Our target is ribosome-binding factor A from Gammaproteobacteria, a protein that helps the small ribosomal subunit mature. The site spans helical surface and an adjoining loop, mixing aromatic, polar and charged side chains.

The target sequence: MAREFSRSDRVAAEVQRELATTIQMEFRNPKLGFITVNTVRVSRDLDVAKVYVGVMNADESQIEESLKILNKSAPWLRHALSGRVRMRRVPELRFVFDESIERGARLTTLIENLDLPDKKDDADSD

The starting binder, a nanobody: QVQLQESGGGLVQAGGSLRLSCKASGITVSGVATTWYRQAPGKERELVALILRSGFTYTVDSVKGRFTISRDNVQNTVYLEMNNLKPEDTAVYYCNAHDPSTGDDYWGQGTQVTVSS

Computed backbone of the complex, before any changes:
Amino acid sequence: MAREFSRSDRVAAEVQRELATTIQMEFRNPKLGFITVNTVRVSRDLDVAKVYVGVMNADESQIEESLKILNKSAPWLRHALSGRVRMRRVPELRFVFDESIERGARLTTLIENLDLPDKKDDADSD
Amino acid sequence: QVQLQESGGGLVQAGGSLRLSCKASGITVSGVATTWYRQAPGKERELVALILRSGFTYTVDSVKGRFTISRDNVQNTVYLEMNNLKPEDTAVYYCNAHDPSTGDDYWGQGTQVTVSS
């Protein structure tokens, strides 16, 4: 009766797997951080895939530059994917930074700082 | 400066063969992805074949089995071998090089392929 996965979920999983491999093989840039493909979300009509990436060992300007280069390369990556995936039409790729990892790290730091107010007061007693 | 120069186009009868060349200067073909596109009159430019930096190749279904992309790193040239040509293959063929380190694209000026019936 009901399926646990939609067509878009199956497309997203295949795109995530093959795109991660393609980026790792082709996107070697010593000026940028290490790029990871964390999550792919595909629109219901399968026209667009939103690709959430992490950029390891990179500052904010390197992350911004990596996203710029990835999105400039999106048509080329889409074409490269066409040879790796088993679908008739590969969705258009749009790369965004995966803020969920960054948000989690910021929240952890904020919690640690809240636990430190009493300690912070003692530490600030220069 | 980066330059791409296509050659090898011309007039050929249906069923015939041509080999297109894309000679690069200012970049090394092994360090970039190279793509052949074609544009027929009144139509949008379309992908034909590509070869990635790694050597991975892909050709679109409409030419699969008939066209082969290859790379010669010594001559710094990418080839498109076109066999069993059909009138619908008539187009200007363009070579594109994509540098994944910058996201920049470089284009040749194109070579005409005309297939007569």

We number sequentially along each chain, without an antibody scheme. Every structure and binding effect here is computed, not measured.

At the outset, the binder's CDR2 loop meets target Met25, Glu26 and the helix from Trp76 to Gly83. Framework Tyr37 and Leu47 rest against target His79, while CDR3 reaches target Phe27, Asn29, Lys72, Ser73 and Trp76. Each candidate edits the best binder so far, which we call the template.

## Candidate 1: Pro100Ser

We begin in CDR3, where Pro100 lies against target Phe27. With serine there, predicted binding is essentially unchanged, and we keep the template.

Ser100 touches target Phe27 and Trp76 and hydrogen-bonds with Arg28 and Asn29, but binder Arg53 loses its bond to the Glu26 backbone. Gains and losses may cancel.

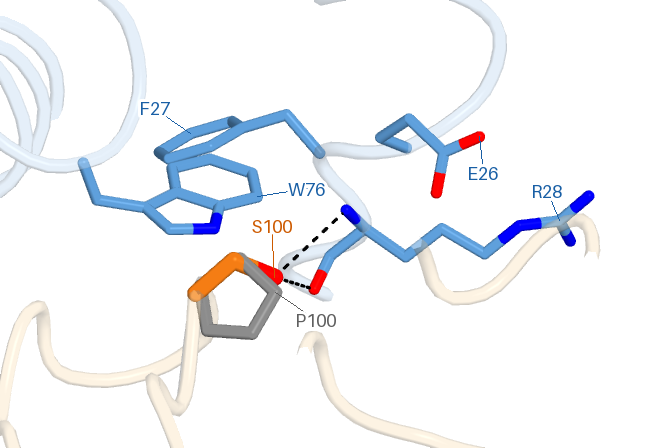
Pro100Ser near target Phe27, Arg28 and Trp76, with the old side chain gray, the new one orange and target residues blue. Here and below, any dashes link polar atoms that lie close in one sampled model; the text counts only contacts that most of the models share.

## Candidate 2: Phe56Leu and Gly103Leu

Phe56, in CDR2, covers target Gly83 and Arg84, while Gly103, in CDR3, grazes Ile69, Lys72 and Ser73. Both become leucine, and the candidate falls far behind in the prediction.

No reliable bound arrangement emerges, so we have no contacts to read and cannot yet separate the edits.

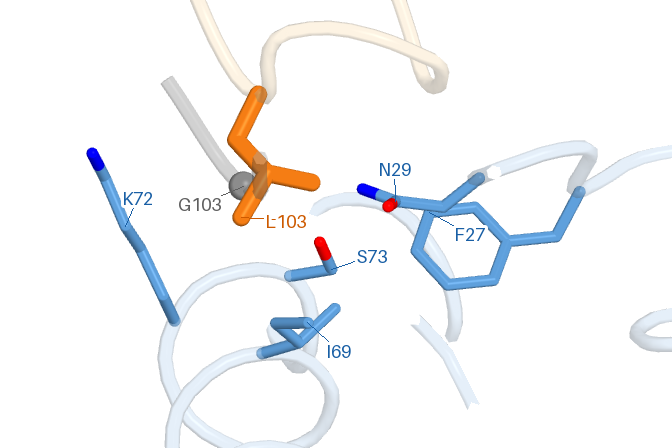
Gly103Leu beside target Ile69, Lys72 and Ser73.

## Candidate 3: Phe56Leu

Now leucine alone replaces the ring lying over target Gly83 and Arg84. Computed binding goes down.

Leu56 only brushes Arg84, and binder Tyr37 loses hold of target His79. A flat ring probably covers the helix at Gly83 better than a branched chain. The milder loss suggests that Gly103Leu added to the previous drop.

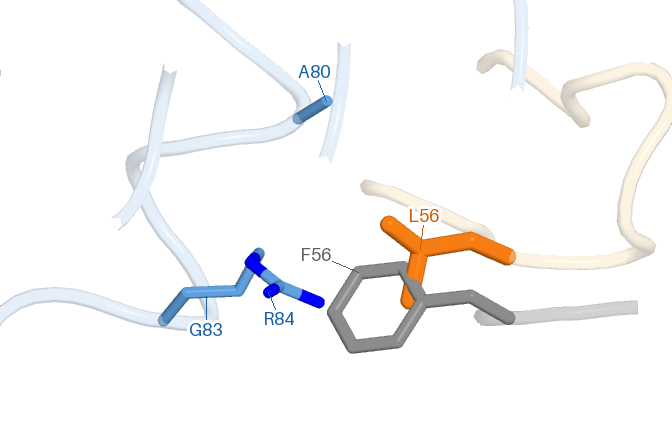
Phe56Leu with target Ala80, Gly83 and Arg84.

## Candidate 4: His98Phe

His98, in CDR3, hydrogen-bonds to target Ser73 and sits against both it and Trp76. Phenylalanine here underperforms badly in silico.

The model cannot place this binder with confidence. Phenylalanine's ring lacks histidine's nitrogens, so the missing hydrogen bond is a plausible cause, as is the extra bulk.

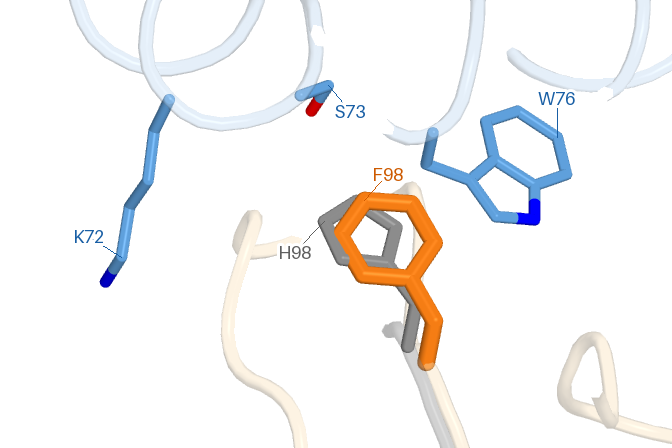
His98Phe with target Lys72, Ser73 and Trp76.

## Candidate 5: Ser54Arg and Ser101Tyr

Ser54, in CDR2, touches target Met25 and bonds to Glu26 through both side chain and backbone. Ser101, in CDR3, makes a backbone hydrogen bond to target Asn29. With both edits, predicted binding is weaker.

Tyr101 keeps its bond and adds one to the target's Arg28 backbone. Arg54, however, loses both Glu26 bonds and brings positive charge near Arg28. That looks costly, though neither edit is isolated.

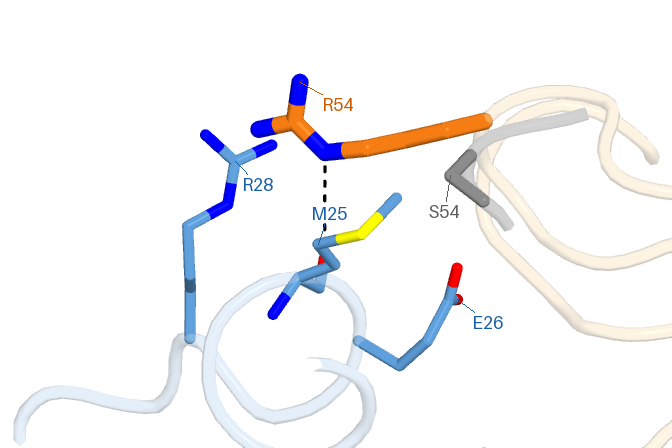
Ser54Arg with target Met25, Glu26 and Arg28.

## Candidate 6: Leu52Gly and Pro100Gly

Leu52, in CDR2, nestles against target Glu26, Trp76 and Ala80, and Pro100 meets Phe27. Both become glycine. The candidate comes out ahead in the prediction and is our new template.

Gly52 merely skims target Glu26, and Gly100 skims Phe27 and Ile69, so contacts do not explain the gain. Perhaps the loops settle more easily, but we cannot credit either edit alone.

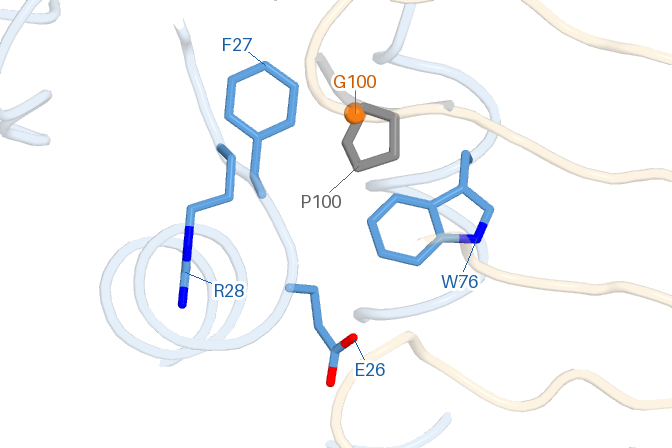
Pro100Gly near target Glu26, Phe27 and Trp76.

## Candidate 7: Phe56Gln and Gly100Glu

On this template, Phe56 still covers target Gly83 and Arg84, and Gly100 lightly touches Phe27 and Ile69. With glutamine and glutamate in their places, computed binding goes down sharply.

Gln56 makes only glancing contact with target Met25 and Glu26. Glu100 meets Phe27 and bonds with Arg28 and Asn29, while binder Arg53 trades the target's Met25 backbone for that of Arg28. The lost ring may contribute, as may a negative charge near target Glu26.

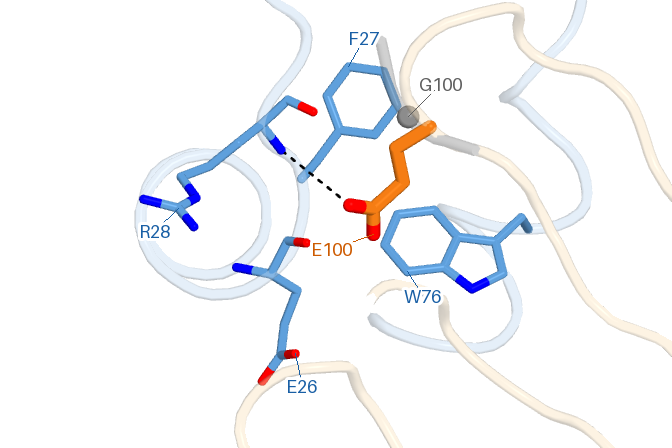
Gly100Glu with target Glu26, Phe27 and Arg28.

## Candidate 8: Leu50Asn

Leu50, in CDR2, presses against target His79. The asparagine version scores far below the template in the prediction.

No dependable complex is found. Asparagine is similar in size but polar, so it probably spoils a nonpolar contact with the histidine ring.

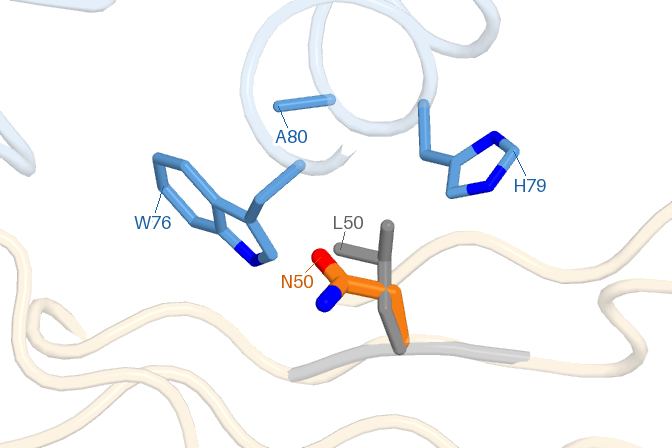
Leu50Asn laid onto the template's pose, with target Trp76, His79 and Ala80.

## Candidate 9: Ala33Trp and Thr102Tyr

Ala33, in CDR1, rests on target Trp76, and Thr102, in CDR3, now only grazes Ile69 and Lys72. Both become large aromatics, and predicted binding is much weaker.

Trp33 bonds to target Glu26 and touches Phe27, Ser73, Trp76 and Leu77, while Tyr102 reaches Lys68. Yet binder Tyr37 and Leu50 stop packing against target His79, and Arg53 loses its Met25 bond. The added bulk may lever the binder out of position.

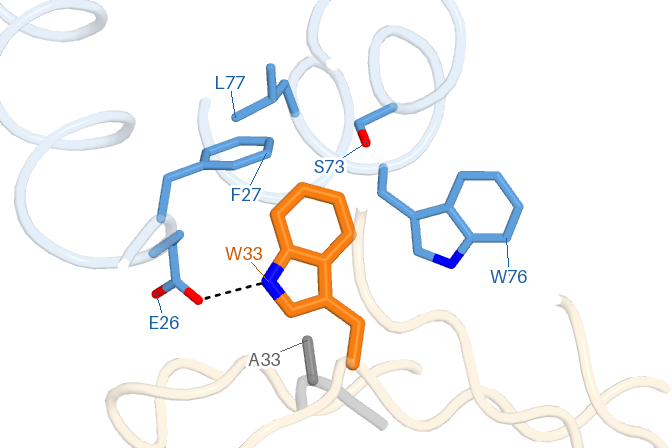
Ala33Trp among target Glu26, Phe27, Ser73, Trp76 and Leu77.

## Candidate 10: Phe56Gln

Here glutamine alone replaces the ring over target Gly83 and Arg84. This candidate underperforms in silico.

Gln56 hydrogen-bonds to Arg84, which apparently cannot make up for the ring's packing. As with leucine, the position seems to miss its aromatic surface. The drop is smaller than in candidate 7, suggesting that Gly100Glu also hurt there.

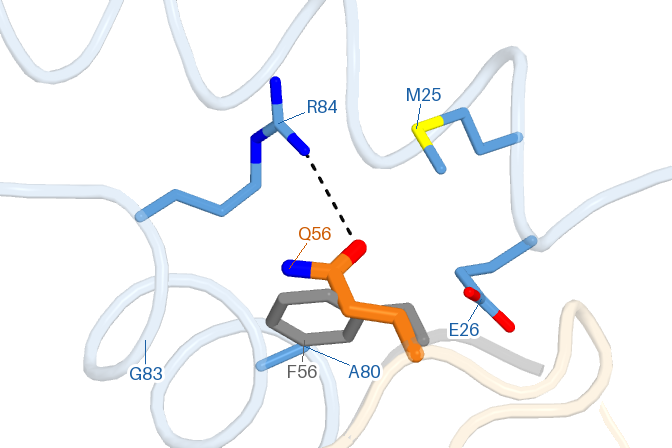
Phe56Gln with target Ala80, Gly83 and Arg84.

## Candidate 11: Tyr58Lys

Tyr58, in CDR2, lies across target Ser82 and Gly83. Lysine in its place comes out behind in the prediction.

Lys58 still touches Gly83 and bonds to Ser82 and the target's His79 backbone. But binder Phe56 shifts from Gly83 and Arg84 to Glu26, and Tyr37 loses its packing against His79. The tyrosine ring may help keep these binder residues seated.

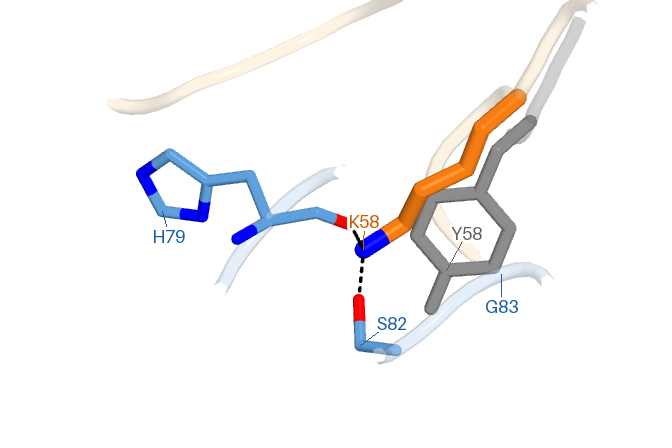
Tyr58Lys with target His79, Ser82 and Gly83.

## Candidate 12: Leu50Ile and Gly103Arg

Leu50 contacts target His79, while Gly103 sits at the fringe of Ile69, Lys72 and Ser73. After both edits, computed binding goes down steeply.

The binder's placement is too uncertain to yield contacts. Isoleucine's different branching might fit His79 poorly, or arginine might crowd the helix and repel Lys72.

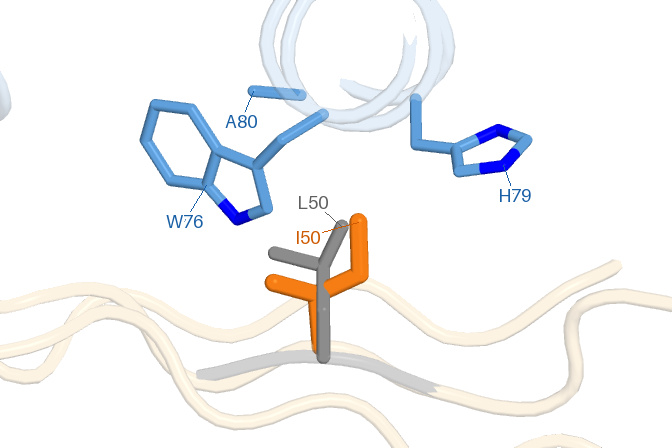
Leu50Ile laid onto the template's pose, with target Trp76, His79 and Ala80.

## Candidate 13: Tyr58Asp and Gly100Pro

Aspartate replaces the tyrosine over target Ser82 and Gly83, and proline returns where Gly100 skims Phe27 and Ile69. In the prediction, this pair scores below the template.

Pro100 packs against target Glu26 and Phe27, but Asp58 hardly reaches Gly83. Binder Phe56 slides toward target Met25 and Glu26, Leu50 loses its His79 packing, and Arg53 its Met25 bond. The echo of Tyr58Lys implicates the missing ring, though proline may contribute.

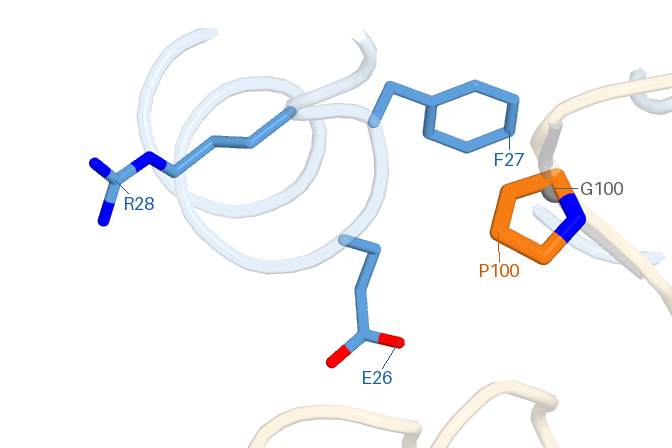
Gly100Pro with target Glu26, Phe27 and Arg28.

## Candidate 14: Gly52Asn and Gly103Tyr

Gly52 brushes target Glu26, and Gly103 brushes Ile69, Lys72 and Ser73. Giving both side chains leaves predicted binding far weaker.

We get no trustworthy pose. Leucine, arginine and tyrosine at 103 have each accompanied this result, hinting at little room or a backbone that needs glycine, although each came with another edit.

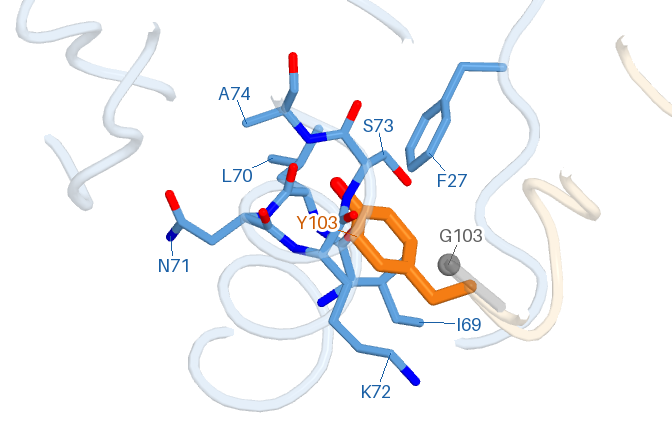
Gly103Tyr laid onto the template's pose, near target Ile69, Lys72 and Ser73.

## Candidate 15: Gly100Thr

Gly100 makes only light contact with target Phe27 and Ile69. With threonine there, the candidate outperforms the template in silico, and we adopt it.

Thr100 bonds to the target's Glu26 backbone and packs against Glu26, Phe27 and Trp76. Binder Phe56 gains contact with target Met25, while Arg53 loses its bond there. Threonine likely suits this spot by pairing a hydroxyl for the backbone with a methyl for the aromatic rings.

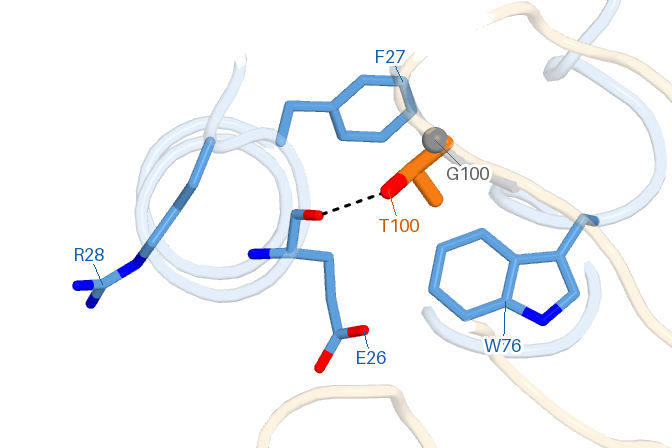
Gly100Thr with target Glu26, Phe27 and Trp76.

## What the target wants

Candidate 15 is the best overall. It differs from the start by Leu52Gly and Pro100Thr, its interface is confidently modelled, and its predicted binding is much stronger.

Its sequence: QVQLQESGGGLVQAGGSLRLSCKASGITVSGVATTWYRQAPGKERELVALIGRSGFTYTVDSVKGRFTISRDNVQNTVYLEMNNLKPEDTAVYYCNAHDTSTGDDYWGQGTQVTVSS

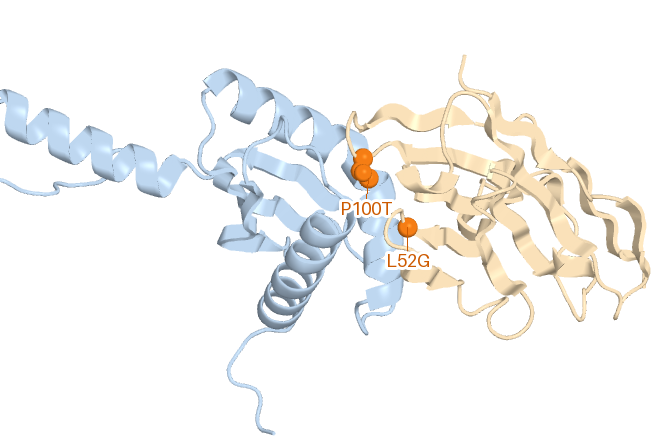
The final complex, with the target pale blue, the binder pale orange and side chains that differ from the start as orange spheres.

The predictions favor a binder that surrounds target His79 with Tyr37, Leu47 and nonpolar Leu50, and meets Trp76 with small Ala33 and with His98, which also bonds to Ser73. They favor aromatic rings at binder positions 56 and 58, the first ending up against target Met25 and Ala80, the second over Ser82 and Gly83.

Near target Glu26, they favor small, neutral hydrogen-bonding side chains, Thr100 and probably Ser54, alongside Gly52, whose separate contribution is unknown. Binder Ser101 holds target Asn29, and Asp104 forms a salt bridge with Lys72, though that bridge is never tested.

The predictions argue against removing either aromatic ring, making position 50 polar or giving up His98's polar ring. Paired edits also caution against bulk at 33, 102 or 103, arginine at 54 and glutamate at 100. Above all, new contacts do not appear to pay when they loosen the packing around target His79.